Q: The target is a glutathione S-transferase from asterids, and the binder is a minibinder of 79 residues.
Target sequence: MGTGEVQETAKKNIVECFKVLESELGEKPFFGGDSFGLVDVSLVPFSSRFYTLEKCGNFSMADKCPRLVSWANRCMERESVSKSLPDQYKVYDFVMGLRKKQLQSQQKG
Starting binder sequence: MSILEEVKEFIKEEFKAGFKIAKDAFKKQDGKEKKLVKLIFKAHKDYIDFIMPDFSDKDKKIILKQIKKVFKKLLKEYQ

Here is the predicted structure of the unmutated complex.
């Protein structure tokens, strides 16, 4: 189930949030400028969610928010990031597993 | 483990990774950064709605409360 009014509203709001963040990033490599800062730390877990957003929301992050995609790739070059965050395909599998369990619970209940 | 508890644990593990990353970062915070961090926190309501649209408002609020505690800790740690 990738559709529905709740999901579409949520998708729109997330993309709007990302566009605001993209504007604040501007031409900087990181939100902290040349250095990885607090905003980068706060946002980088969302980079593991991009595939889930794309597949479940039927849109392209590279089309909507290309600077954030580039930013996420730069963050992954940091060992602390790449070794700490789950890859985006594992996040997708987890979300789809949860949705399957919820569907089964609703059908049994 | 309930579906709610699985979501809570998954979100917790994502932010546990974030704290490891934070120890690698320079500490810098001003009013603009604080506003952006709060914006990122608020986006989590929409993310929960997106991944679990059938969750009740009560369940979503429980998860958001956990996420809020993490964000408060980040802001305190990096003053």
Structures and rankings alike are computer predictions, drawn from how a model scores the interface, and nothing here has been measured. The first step is F10Y, in the binder's helix 1. What does F10 do, and what follows?

A: F10 lies against the target's V91 and F94, a greasy patch. The predicted effect is neutral, so the starting design stays the current lead. Y10 keeps both contacts, while Y47, elsewhere on the binder, loses its touch on the target's L53. Tyrosine is still a large aromatic ring, which probably explains why so little changes.

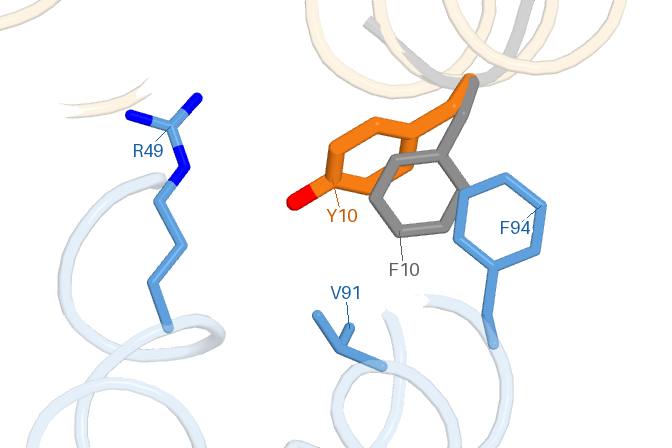
Close-up of F10Y, with the old side chain gray, the new one orange and the target's R49, V91 and F94 blue. In every panel, a dashed line is a polar contact in that particular model; the text goes by what most predictions agree on, which may be fewer bonds.

Q: The next step pairs A22Y, near the end of helix 1, with H44E, in helix 2. What are those two residues doing beforehand?

A: A22 rests on the target's V41. H44 touches F46 and forms a hydrogen bond to R49. With both substitutions in place, predicted affinity is about level, and the current lead is unchanged. Y22 leaves V41 for L38, and the binder's Q29 loses its own contact with L38. E44 stays on F46 and now forms a salt bridge with R49. An acid facing an arginine is a sensible match, but any benefit from it can't be separated from the effect of A22Y.

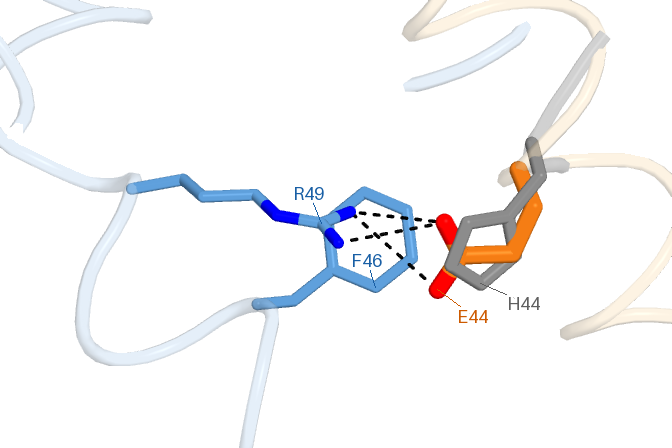
Close-up of H44E, with the target's F46 and R49.

Q: Now H44E returns to the starting design with a different partner, F26D, in the loop between helices 1 and 2. What does F26 contribute there?

A: Very little: it only grazes the target's F36. H44 has the same contacts as before, F46 and R49. This time the pair ranks better, and it becomes the current lead. D26 forms a hydrogen bond to S35, and its backbone pairs with that of F36. E44 again makes the salt bridge with R49. A polar side chain probably suits S35 better than an idle phenylalanine does, though the step doesn't show how much of the gain belongs to either substitution.

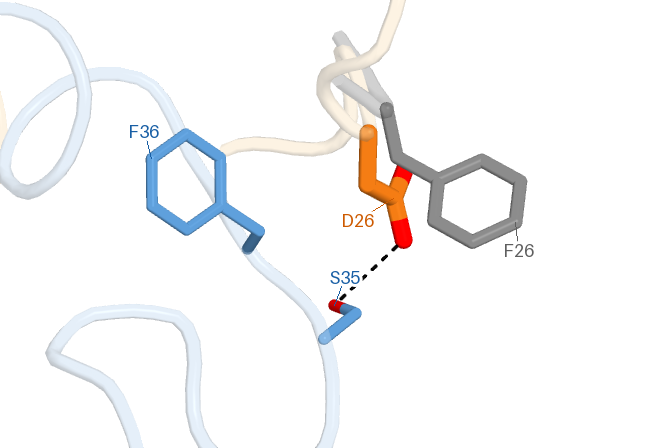
Close-up of F26D, with the target's S35 and F36.

Q: The same loop position changes again, alone this time: D26S. D26 has its hydrogen bond to S35 and its backbone pairing with F36. What happens?

A: Predicted affinity increases, and the design with S26 is the new lead. The surprise is in the contacts: the side chain's bond to S35 is gone, and only the backbone pairing with F36 remains. Nearby, the binder's K32 gains contact with the target's E24. The contacts don't really account for the improvement. What can be said is that a small, uncharged residue is preferred here to the aspartate, and since this is a single substitution, the credit is clear.

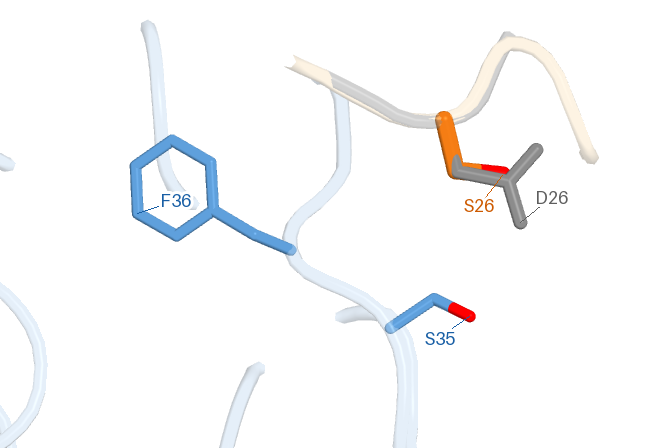
Close-up of D26S, with the target's S35 and F36.

Q: Next come Q29L, further along that loop, and L39T, in the middle of helix 2. Where do they start from?

A: Q29 has no lasting contact with the target. L39 is well buried, against C17, V20 and L21. Together the two substitutions rank worse, so the current lead stands. L29 merely brushes L38, while T39 keeps C17 and L21 but loses V20. Threonine is smaller and more polar than leucine, so it probably fills this greasy pocket less well. That is an inference, because Q29L came along with it.

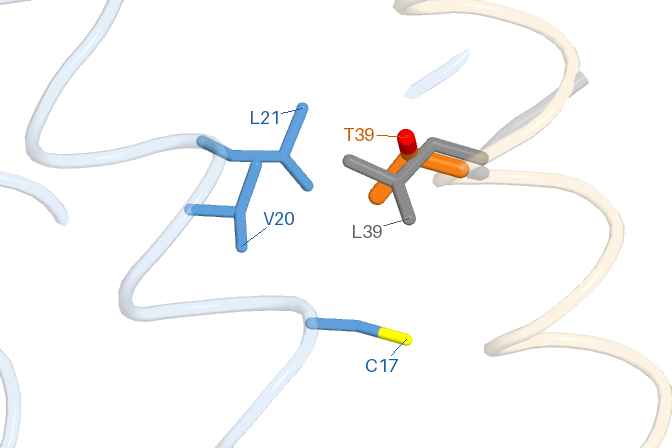
Close-up of L39T, with the target's C17, V20 and L21.

Q: Three substitutions arrive at once in this step: M1P at the start of the chain, I40V in helix 2 and Y78F near the end of helix 3. What did the old residues touch?

A: M1 hardly meets K101, I40 sits against L21, S42 and L43, and Y78 lies on L38. The modelled interaction gets stronger, and all three substitutions pass into the current lead. P1 now makes a hydrogen bond to K101 through its backbone. V40 and F78 hold the same target residues as their predecessors, and the binder's L74 picks up L38 and V41. The losses are D46's hydrogen bond to N13 and its contact with A10. F78 may suit L38 because it lacks tyrosine's polar hydroxyl, but nothing here separates the three.

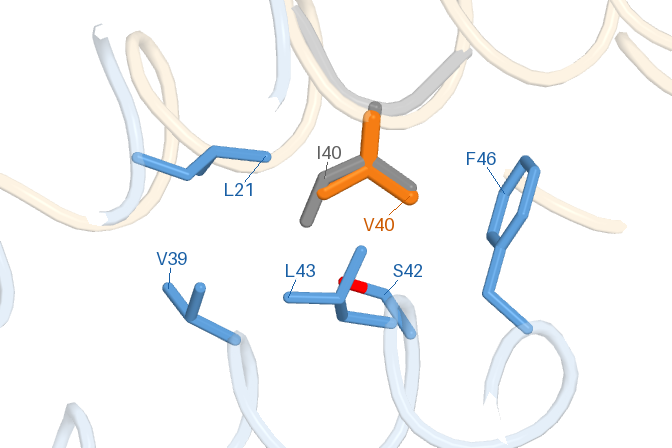
Close-up of I40V, with the target's L21, V39, S42, L43 and F46.

Q: F55L changes the loop between helices 2 and 3. Is F55 doing anything at the interface?

A: Not in the current lead, where it has no steady contact with the target. Predicted affinity holds steady, and the lead is kept as it is. L55 just reaches Q102, and the neighbouring D54 gains a hydrogen bond to T3. Swapping one greasy side chain for another at a spot with so little contact would be expected to matter little.

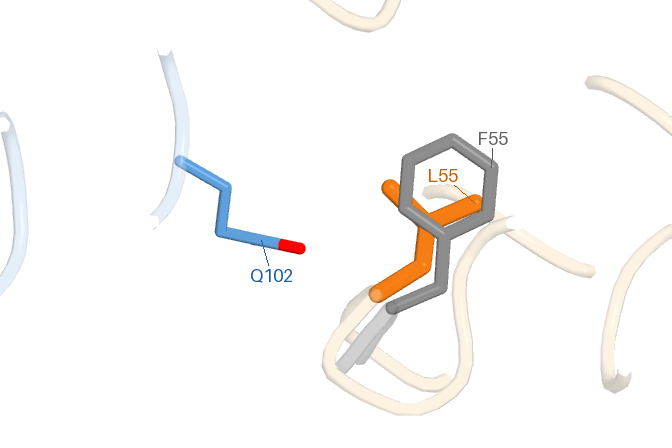
Close-up of F55L, with the target's Q102.

Q: This step has S26K in the first loop and V40I in helix 2, which puts the original isoleucine back. What is at stake?

A: S26 holds F36 through backbone pairing, and V40 touches L21, S42 and L43. The predicted effect is negative, and the lead keeps S26 and V40. K26 retains the backbone pairing and adds contact with S35, while I40 meets the same three residues as valine. Elsewhere, P1 loses its hydrogen bond to K101 and L74 loses L38. Local contacts at the two sites don't explain the drop, and neither substitution can be blamed alone.

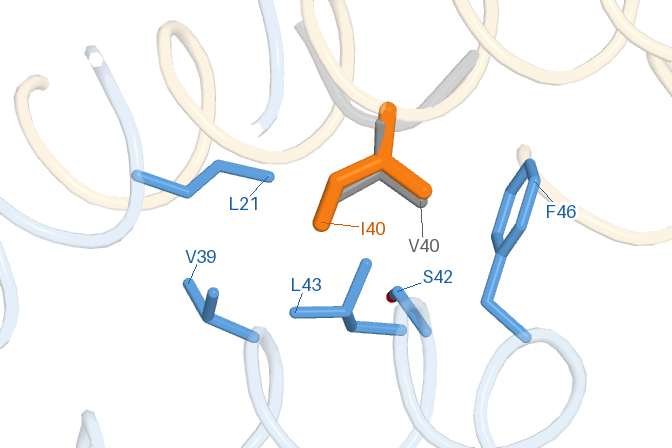
Close-up of V40I, with the target's L21, V39, S42, L43 and F46.

Q: Two acids in helix 2 are altered next: E33A and D49N. What were they touching?

A: E33 lies along L38 and V39, and D49 touches V6. The design ranks level with the current lead, which is retained. A33 makes only faint contact with L38 and V39, and N49 is similarly loose around V6, Q7 and A10. D46 regains a hydrogen bond to N13. Neither acid had a charged partner on the target, which may be why removing both charges costs nothing in the prediction.

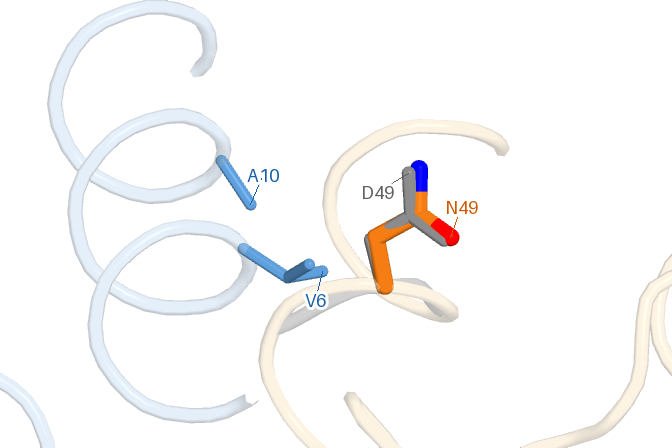
Close-up of D49N, with the target's V6 and A10.

Q: F10Y, Q29L and L39T now go in together. All three have appeared before, so what does the combination do?

A: F10 is on V91 and F94, Q29 only skims L38, and L39 fills the space by C17, V20 and L21. Predicted affinity falls sharply, and the current lead stays. Y10 keeps both its contacts and L29 gains L38 and V39, but T39 is left with a weak touch on C17. The loss of greasy contact at position 39 is the likeliest cause, though the step doesn't isolate it.

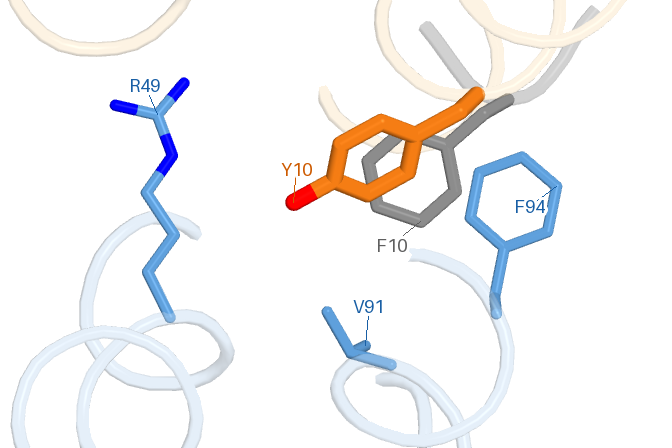
Close-up of F10Y, with the target's R49, V91 and F94.

Q: What about K20R in helix 1 with L74I in helix 3?

A: K20 scarcely meets S84, whereas L74 touches L38, V41 and S42. The predicted effect is flat, so the lead doesn't change. R20 forms a hydrogen bond to S84, but I74 retains only a slight contact with V41. A gain at one site may be offsetting a loss at the other, and the paired result can't confirm it.

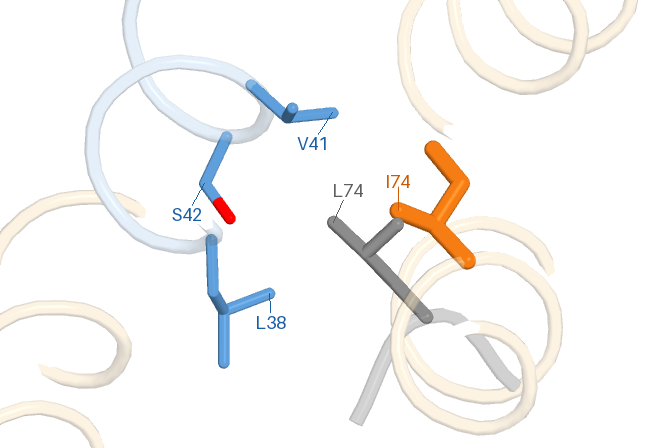
Close-up of L74I, with the target's L38, V41 and S42.

Q: F10Y comes back, now beside E33A. Do the two behave differently together?

A: F10 starts on V91 and F94, and E33 on L38 and V39. The pair ranks about the same as the current lead, which remains in place. Y10 keeps F94 but gives up V91, and A33 has only light contact with its two neighbours. The aromatic ring is still there at position 10, which probably limits the cost.

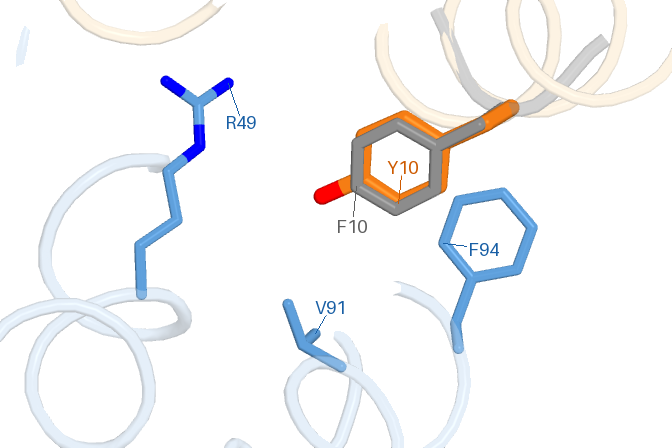
Close-up of F10Y, with the target's R49, V91 and F94.

Q: A25F places a large ring where helix 1 gives way to the loop. What does the alanine do there?

A: A25 fits against F36 and G37. With phenylalanine, the modelled interaction gets much weaker, and A25 stays in the lead. F25 touches F36 and R78 but loses G37. Next to it, D24 loses both its salt bridge and its backbone hydrogen bond to R78. The bulk of the new ring probably disturbs that charged pairing, and the extra greasy surface doesn't make up for it.

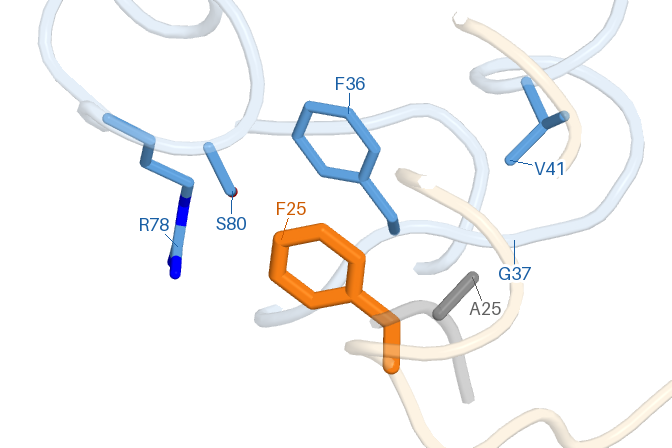
Close-up of A25F, with the target's F36, G37, V41, R78 and S80.

Q: E33D shortens an acid in helix 2, and L75G strips a side chain from helix 3. What do they give up?

A: E33 touches L38 and V39, and L75 touches L38. Predicted affinity is essentially unchanged, and the current lead carries on. D33 keeps V39 alone, G75 hardly reaches L38, and L74 also loses L38 and S42. Several contacts thin out around L38 without a visible penalty, and the contacts don't say why.

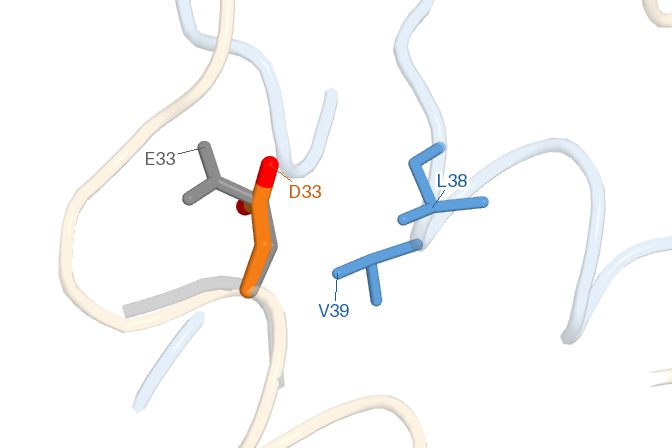
Close-up of E33D, with the target's L38 and V39.

Q: Three substitutions again: L36Y in helix 2, with L74F and F78V in helix 3. What is the starting picture?

A: L36 lies on E24 and V39, L74 on L38, V41 and S42, and F78 on L38. The combination ranks far worse and is dropped. Y36 actually reaches more of the target, adding L21 and F31, but F74 keeps only V41, and E33 loses both its contacts. Larger side chains may be pushing their neighbours out of place. Which of the three does the most harm is unknown.

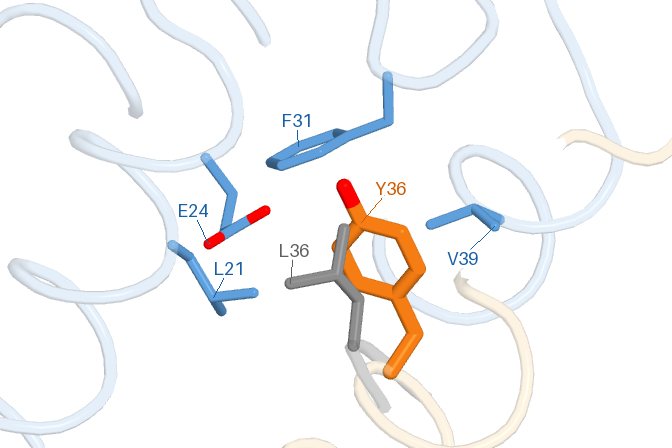
Close-up of L36Y, with the target's L21, E24, F31 and V39.

Q: M52F alters the loop after helix 2. What does M52 hold?

A: It touches L98 and Q102. The predicted effect is negligible, and M52 stays in the lead. F52 keeps L98 but loses Q102, as does D54, while F50 gains a backbone hydrogen bond to Q7. Both side chains are large and greasy, so either can plausibly cover L98.

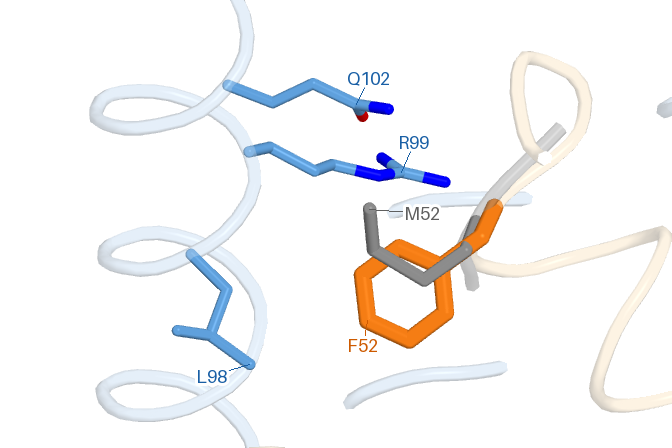
Close-up of M52F, with the target's L98, R99 and Q102.

Q: And V7I, in helix 1?

A: V7 only just meets L98. Predicted affinity neither rises nor falls, so V7 is kept. I7, one carbon larger, makes firmer contact with L98, and I21 adds V41. The extra greasy contact brings no predicted benefit.

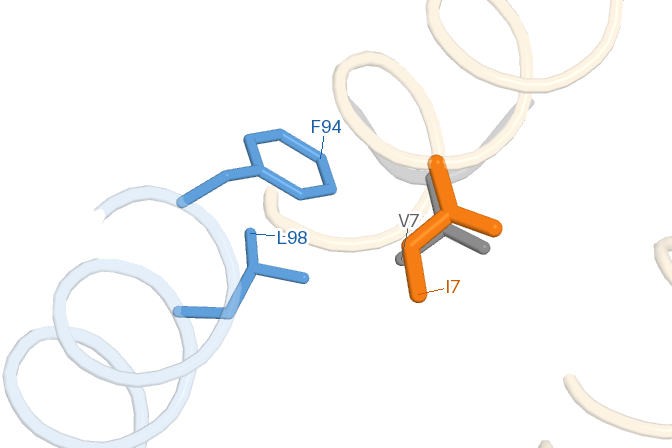
Close-up of V7I, with the target's F94 and L98.

Q: Which design is the overall best, then?

A: The one carrying M1P, F26S, I40V, H44E and Y78F, which ranks far better than the starting design.
Final binder sequence: PSILEEVKEFIKEEFKAGFKIAKDASKKQDGKEKKLVKLVFKAEKDYIDFIMPDFSDKDKKIILKQIKKVFKKLLKEFQ

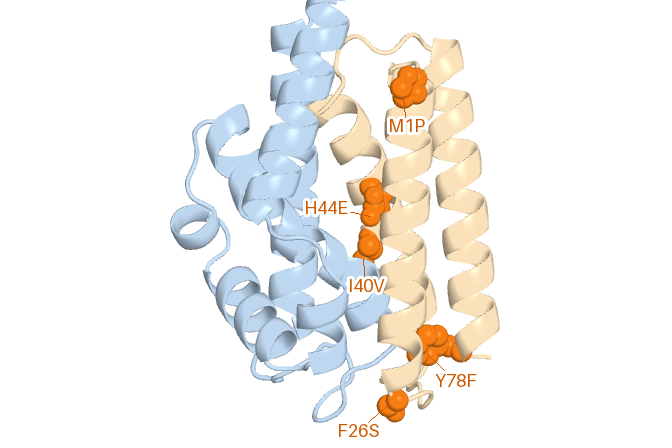
The whole final complex, target pale blue and binder pale orange, with the side chains that differ from the start as orange spheres.

Q: What does this target want from a binder?

A: The predictions favor a greasy core on helix 2, framed by charged pairs. L39 belongs against C17, V20 and L21, and both steps with threonine there rank worse, though always alongside Q29L. V40 covers L21, S42 and L43, and F50 sits among K11, L53 and C56. On helix 1, position 10 needs an aromatic ring for V91 and F94, and tyrosine serves about as well as phenylalanine.

Charges look useful where the target offers a partner: E6 with K101, E14 and E44 with R49, D24 with R78, K32 with E24. Only E44 was tested, and never alone. E33, which has no such partner, appears replaceable.

The turn after helix 1 favors small residues. S26 beats aspartate in a clean comparison, and A25 should not become phenylalanine, which carries a large predicted penalty. Lysine at 26 is doubtful, since it was tried only with V40I. On helix 3, L74 and F78 cover the area around L38; crowding it with bulkier residues, as in the step with L36Y, is best avoided, although the culprit there is unresolved. More contact is not a reliable guide by itself: D26S loses a hydrogen bond and still ranks better.